Designing a minibinder against an ester cyclase

The target is an ester cyclase from Actinomycetota.

Target sequence: MTTPDENAAIARELIQRVLNEGDIGFAEKTLSEDYVEKTPMPGGTADKAGAIAMFQMMRSQTPDMRIDVHDVIASRDKVAVHSTLKGTDTNGFMQGMAPTGKPFTVEAIDVFTFDANGQNTEHYGVYDMMGAMAQLGLMPMPGMS

Starting binder sequence: GEVREIILEELEIFREEMEKKDVLSGDELWSFLYFAGSTVGEKLDKLGISREEQREIIREIFEEIYELYLEMRRRR

A model of the two together, with the target as the first chain:
Amino acid sequence: MTTPDENAAIARELIQRVLNEGDIGFAEKTLSEDYVEKTPMPGGTADKAGAIAMFQMMRSQTPDMRIDVHDVIASRDKVAVHSTLKGTDTNGFMQGMAPTGKPFTVEAIDVFTFDANGQNTEHYGVYDMMGAMAQLGLMPMPGMS
Amino acid sequence: GEVREIILEELEIFREEMEKKDVLSGDELWSFLYFAGSTVGEKLDKLGISREEQREIIREIFEEIYELYLEMRRRR
Repeated sequence: MTTPDENAAIARELIQRVLNEGDIGFAEKTLSEDYVEKTPMPGGTADKAGAIAMFQMMRSQTPDMRIDVHDVIASRDKVAVHSTLKGTDTNGFMQGMAPTGKPFTVEAIDVFTFDANGQNTEHYGVYDMMGAMAQLGLMPMPGMS
Repeated sequence: GEVREIILEELEIFREEMEKKDVLSGDELWSFLYFAGSTVGEKLDKLGISREEQREIIREIFEEIYELYLEMRRRR
């Protein structure tokens, strides 16, 4: 049975290896077959295949993306991660729109749930996408709630 | 024109979708804008509008949707 500290290490490794480095094989090993995404992207599916497709799409849309982890809090079977995704809008931040060429950041909170074997069974995320859109000039600046 | 009709249609769709909801959250706004951008982009492609001009039109739609969103939240 994995401990909260071991789960925290797995969560950090998922972010670093899969999202920052593109090691999709690590995601395939670490996400359980019954994985559920509680907050899929618009148009995405809530299963393991949907999550892997999302990871690949993120890297394709923002090839220079880098996620910096700031804080990790683990208790029982859950790990919460506060991070910032940084990137440049070279391929289109919104599907179907011309890219702005501008840099952006997305503040993120991710919550991972792990089973006793250390597999990731569930994920929930909150992302400041409206803030990123404002940075890119696609929305009005401050006061968005 | 045809572009103006697209803008007005998206605003009407937004209003109708959001009136069904008890609470208007930033997540609901983001989800709508995500699909609206793609939907409008396809319609503007059919009109032969350049992608750079499409971005400006879609930005205008987003600003009007955001203004309407704030107005609808204030009424609740």

All structures and binding outcomes here are computed predictions, not measurements.

Problem 1. Summarise the binding consequence of S38K, in the binder's second helix.

Solution. Predicted binding is enhanced, so this variant becomes the template, the best design so far, on which further mutations are made. Serine and lysine both only graze target Gln95, so the contacts do not explain the gain.

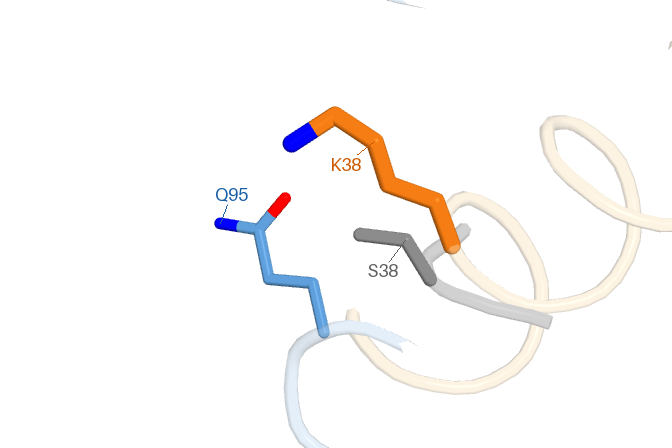
S38K beside target Gln95, with the old side chain gray, the new one orange and the target blue. These views use one predicted model apiece and draw its polar contacts as dashes; some don't hold up in repeat predictions, and the text doesn't count them.

Problem 2. What verdict would you give L29K and L33K in helix 2, with Q54F and E63Y in helix 3?

Solution. Very unfavourable; predicted binding drops sharply, and the template stays. In the template, binder Leu29 and Leu33 rest on target Met130, and Leu33 also meets Met133 and Met139. The variant cannot be placed reliably, so its contacts are unknown. Charged lysines probably suit this greasy patch poorly, though the other mutations may share the blame.

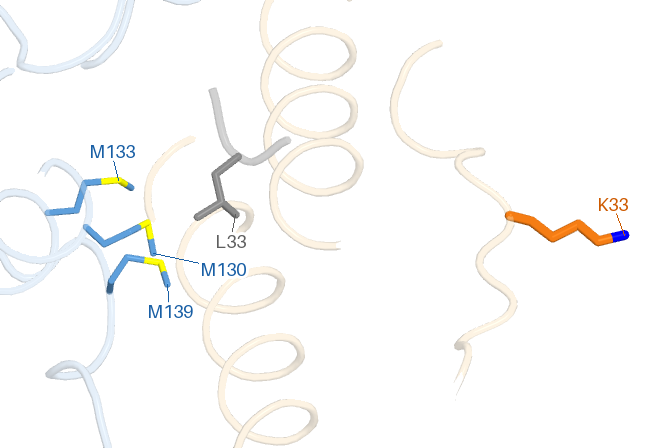
L33K, overlaid on the template's pose, with target Met130, Met133 and Met139.

Problem 3. How is binding affected by G26D in helix 2 and E63F in helix 3?

Solution. Positively, in the prediction, and both are kept. Binder Glu63 touched only target Pro140, whereas Phe63 covers Leu138, Met139 and Pro140. Binder Arg59 trades its contact with Leu138 for a hydrogen bond to the target's Gly137 backbone. Position 26 still only brushes target Met130, so the ring's fit to a nonpolar loop is the likelier, though unproven, cause.

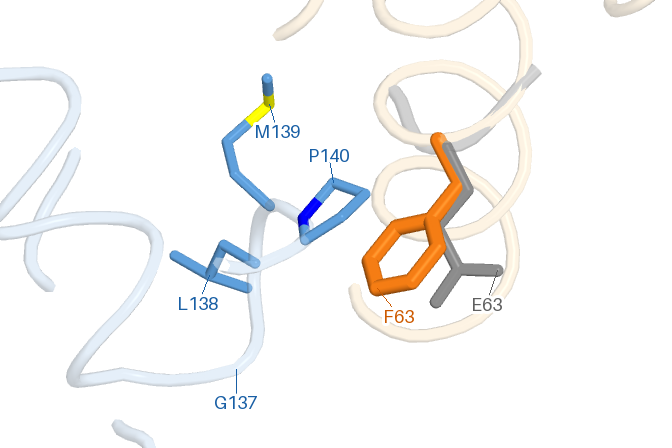
E63F with target Gly137, Leu138, Met139 and Pro140.

Problem 4. Does F63Y, in helix 3, leave binding intact?

Solution. Yes, predicted binding is essentially untouched, and the template keeps Phe63. Either ring lies against target Leu138, Met139 and Pro140, so the added hydroxyl appears to matter little.

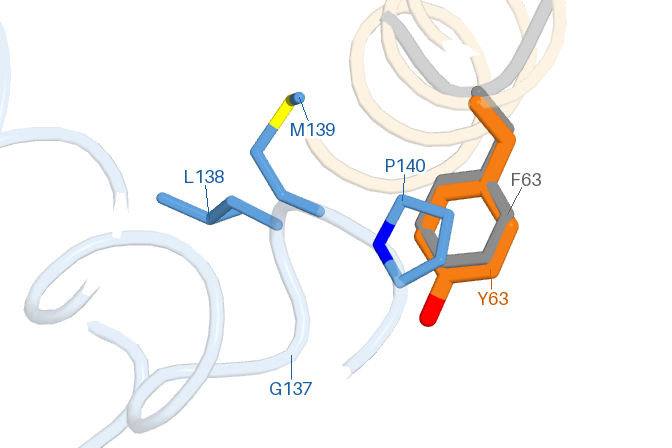
F63Y with the target loop from Gly137 to Pro140.

Problem 5. Suppose a binder must be at least as good as the template. Does the variant with W30F and G37A, both in helix 2, clear that bar?

Solution. Yes, it is predicted to surpass it, and becomes the template. Binder Phe30 retains tryptophan's contacts with target Met41, Pro42, Met94, Met129 and Met133, exchanging Phe93 for Met130. Binder Ala37 reaches target Met97, where glycine had no lasting contact. Binder Asp26 now settles on Met130, while binder Tyr34 meets Met94 and hydrogen-bonds to target Gln95. A better-seated ring or alanine's helix-friendly methyl group could each contribute.

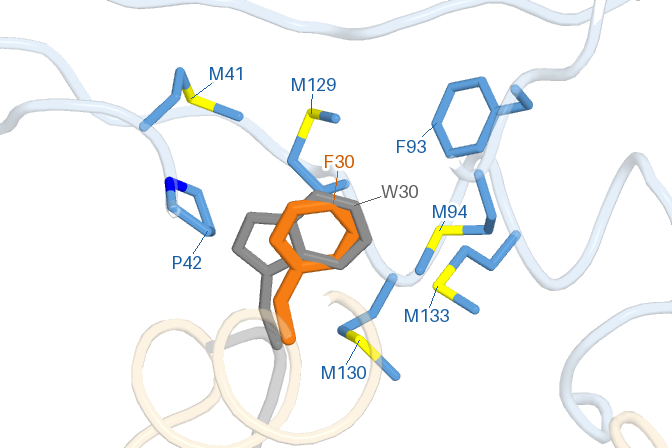
W30F among target Met41, Pro42, Phe93, Met94, Met129, Met130 and Met133.

Problem 6. Does binding survive D26L and F35Q in helix 2, with R55K and F63E in helix 3, intact?

Solution. No, it is predicted to weaken, and none is kept. Binder Glu63 loses target Leu138 and Met139, and binder Gln35 only skims target Pro42 and Gly43. Binder Lys55 holds target Met97 and the Pro99 backbone but gives up Ala98 and Thr100. Position 26 stays on target Met130. The loss plausibly reflects thinner packing at several sites.

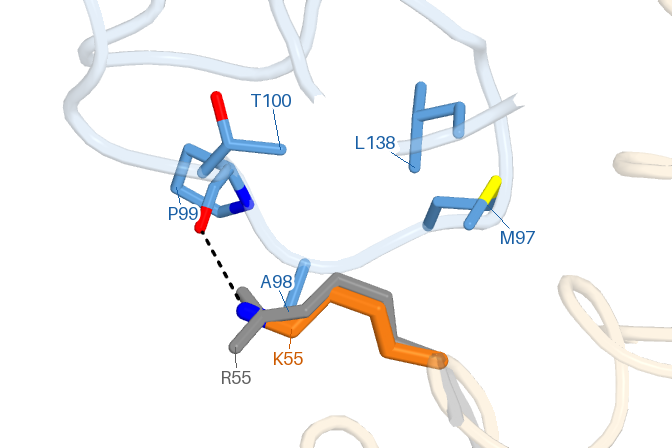
R55K with target Met97, Ala98, Pro99, Thr100 and Leu138.

Problem 7. Summarise the binding consequence of L29M in helix 2 with F63I in helix 3.

Solution. Modelled binding is reduced, so the template stands. Binder Met29 touches target Met130 as leucine did, but binder Ile63 reaches only target Pro140, and binder Ala37 loses target Met97. Although not tested alone, isoleucine seems too short to replace the ring, despite being hydrophobic.

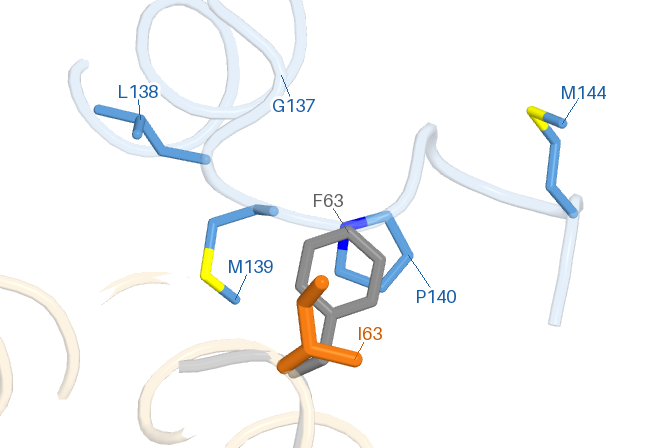
F63I with target Gly137 to Pro140 and Met144.

Problem 8. What verdict would you give F30V in helix 2 with R51D in helix 3?

Solution. Strongly unfavourable; computed binding goes far down, and both are dropped. Binder Phe30 spanned a methionine-rich cluster, of which the small Val30 reaches only target Met129. Binder Asp51 cannot donate arginine's hydrogen bond to the target's Gly96 backbone, and binder Leu33 and Arg55 also lose contacts. A hollowed hydrophobic core is a likely cause, but either mutation may be costly.

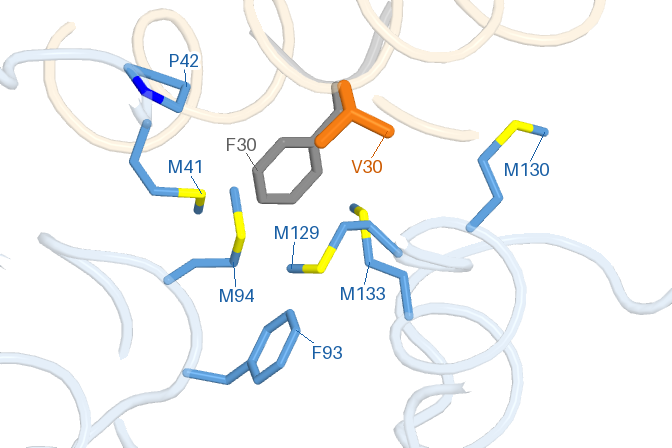
F30V among target Met41, Pro42, Phe93, Met94, Met129, Met130 and Met133.

Problem 9. How is binding affected by R59K, in helix 3?

Solution. Hardly at all, by prediction, so the template retains Arg59. Lysine gives up the hydrogen bond to the target's Gly137 backbone and leans on Leu138 instead, apparently an even exchange.

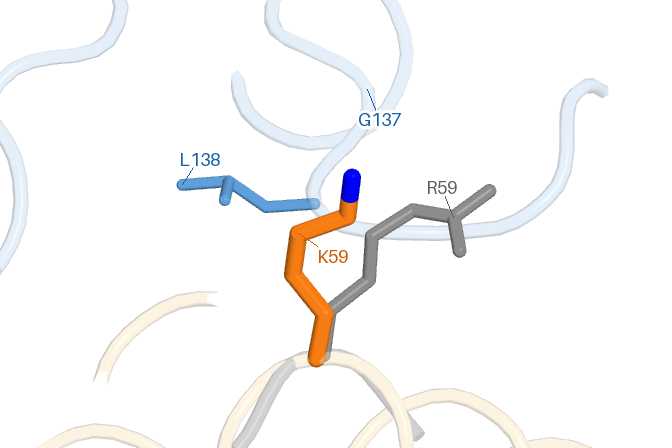
R59K with target Gly137 and Leu138.

Problem 10. Do E5R in helix 1, S31N in helix 2, and R51K and F63K in helix 3 leave binding intact?

Solution. No, they impair predicted binding and are discarded. Binder position 5 makes no stable contact, Asn31 gains packing against target Pro42, and binder Lys51 keeps the bond to target Gly96 while losing Ala98. Binder Lys63 abandons target Leu138 and Met139 and scarcely reaches Pro140, making the missing ring the main suspect.

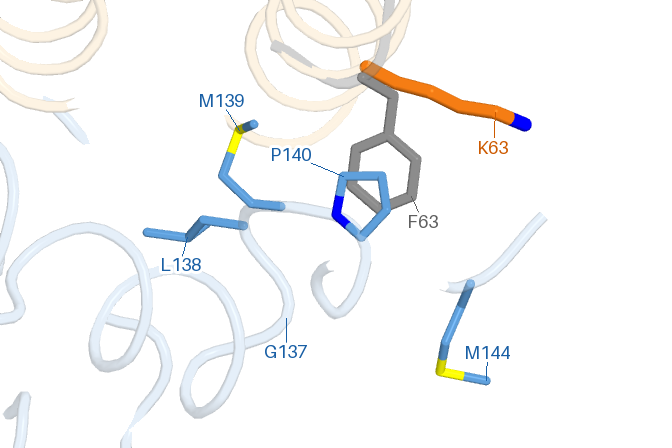
F63K with target Gly137 to Pro140 and Met144.

Problem 11. With the template as the bar, does R51K alone clear it?

Solution. Yes, it is predicted to match the template, which keeps Arg51. Lysine still donates a hydrogen bond to the target's Gly96 backbone, and the lost contact with Ala98 seems dispensable. This points to the other mutations as the source of the previous trial's decline.

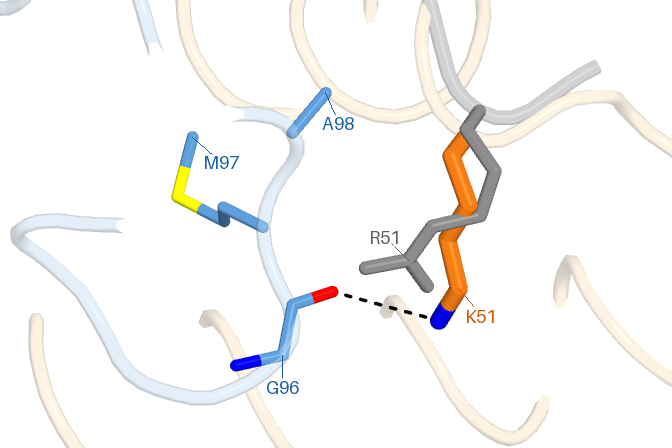
R51K with target Gly96, Met97 and Ala98.

Problem 12. Does binding survive K21G, in a binder loop, and G41S, in helix 2, intact?

Solution. Yes, modelled binding is about the same, and neither is adopted. Position 21 has no lasting target contact before or after, and binder Ser41 merely grazes target Gly96, leaving the interface much as it was.

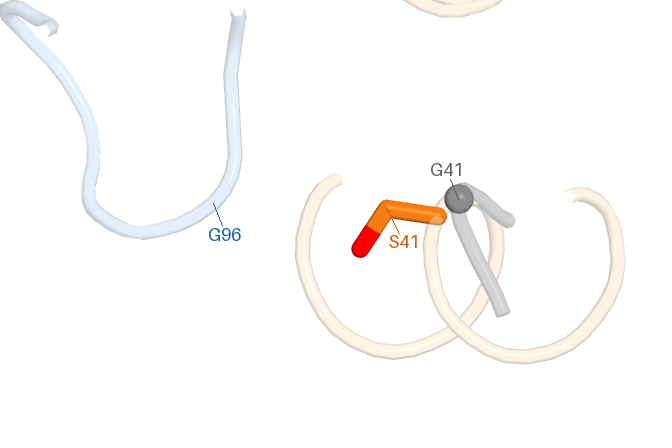
G41S beside target Gly96.

Problem 13. Summarise the binding consequence of F35L in helix 2 with R59K in helix 3.

Solution. Predicted binding is essentially unaltered, and the template stays. Binder Leu35 keeps target Pro42 but loses Gly43, while binder Lys59 this time preserves the bond to target Gly137. Nearby, Pro42 swaps binder Phe30 for Ser31, and binder Tyr34 gains target Met41. Position 35 does not seem to need a ring.

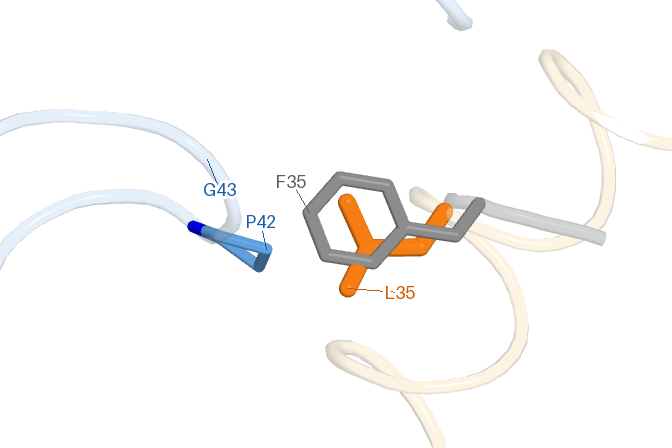
F35L with target Pro42 and Gly43.

Problem 14. What verdict would you give G41S in helix 2 paired with R59K in helix 3?

Solution. Neutral; computed binding is flat, and neither is kept. Binder Ser41 now rests on target Gly96, while binder Lys59 loses the hydrogen bond and only brushes target Gly137 and Leu138. Since earlier trials with either mutation were also level, both contacts look minor.

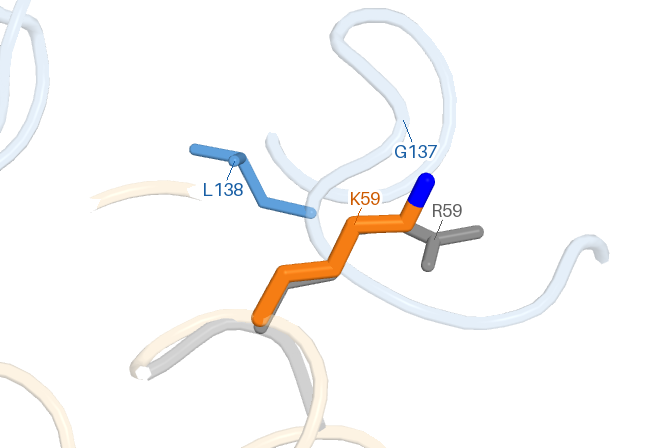
R59K beside target Gly137 and Leu138.

Problem 15. How is binding affected by D26E and F35M, both in helix 2?

Solution. It isn't, really, in the prediction, and the template is unchanged. Binder Glu26 stays on target Met130 but approaches the like-charged Asp128, without evident net cost. Binder Met35 holds target Pro42 and releases Gly43, again suggesting that a nonpolar chain suffices there.

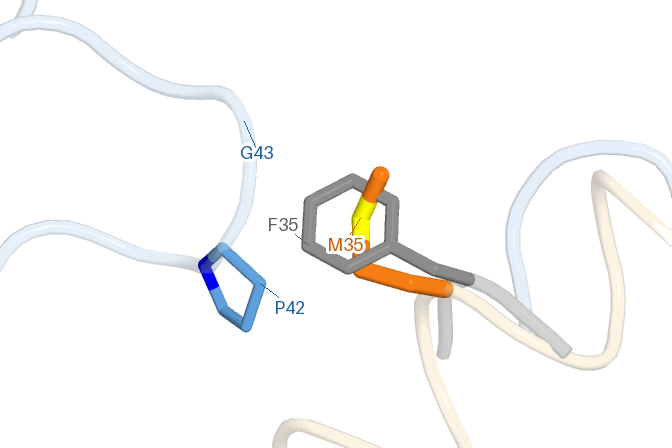
F35M with target Pro42 and Gly43.

Problem 16. Does Y34W in helix 2, with R51K, L68I and R73K in helix 3, leave binding intact?

Solution. Yes, and predicted binding improves, so all four enter the template. Binder Trp34 keeps target Pro42 and Met94 and adds packing on Gln95, now hydrogen-bonding to it through the binder backbone. Binder Lys38 also settles on Gln95, although binder Leu33 loses target Met133 and binder Arg55 loses target Thr100. R51K was neutral alone and positions 68 and 73 make no stable contact, so the broader ring is the probable, though not isolated, cause.

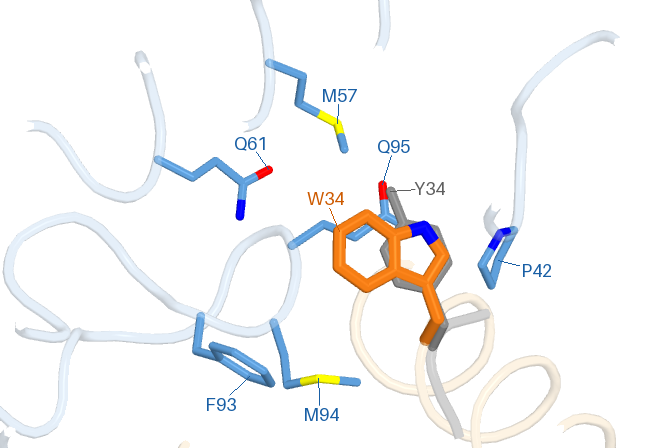
Y34W with target Pro42, Met57, Gln61, Phe93, Met94 and Gln95.

Problem 17. Does F63Y, in helix 3, meet the standard set by this template?

Solution. Yes, it is expected to match it, and Phe63 remains. Tyrosine again covers target Leu138, Met139 and Pro140, and binder Arg59 picks up Leu138. The shared aromatic ring appears to be what counts.

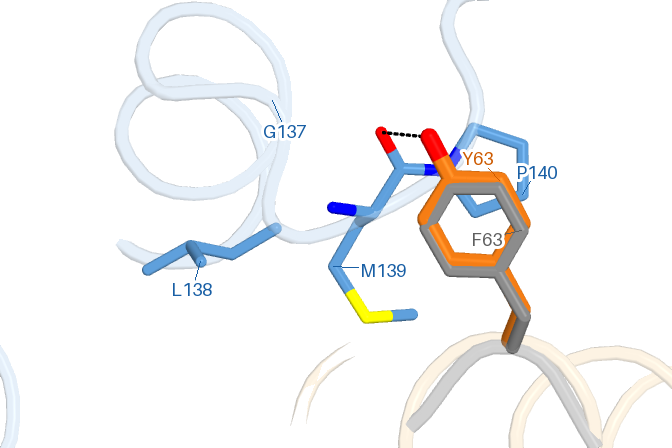
F63Y with target Gly137, Leu138, Met139 and Pro140.

The best design is the template from trial 16, carrying G26D, W30F, Y34W, G37A, S38K, R51K, E63F, L68I and R73K. It is predicted to bind far better than the starting design.

Final binder sequence: GEVREIILEELEIFREEMEKKDVLSDDELFSFLWFAAKTVGEKLDKLGISKEEQREIIREIFFEIYEIYLEMKRRR

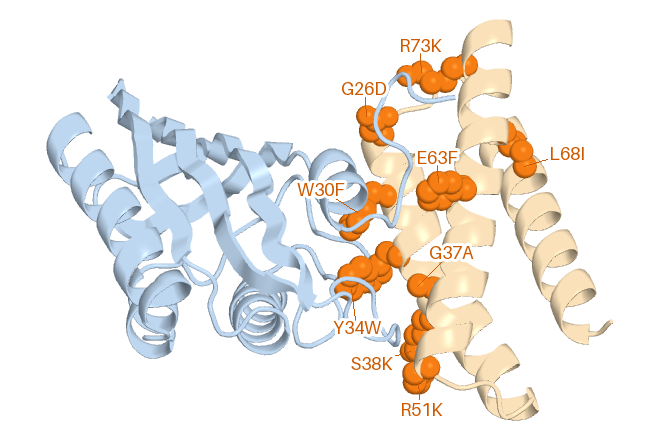
The final complex, with the target pale blue, the binder pale orange and side chains that differ from the start as orange spheres.

The predictions favour a hydrophobic face on binder helices 2 and 3, matched to the target's many methionines. Binder Phe30 fills the cluster around target Met94, Met129, Met130 and Met133, supported by binder Leu29, Leu33 and Phe62. The better designs put tryptophan at 34 against target Pro42, Met94 and Gln95, alanine at 37 against Met97, lysine at 38 beside Gln95, and phenylalanine or tyrosine at 63 across Leu138 to Pro140.

Around this face, long basic side chains bond to the target's loop backbones. Arginine or lysine serves at binder positions 51 and 59, while arginine is the safer choice at 55. Position 35 accepts phenylalanine, leucine or methionine. On the evidence of combined mutations, the predictions disfavour lysines at 29 and 33, a small side chain at 30, aspartate at 51, and a charged or non-aromatic residue at 63.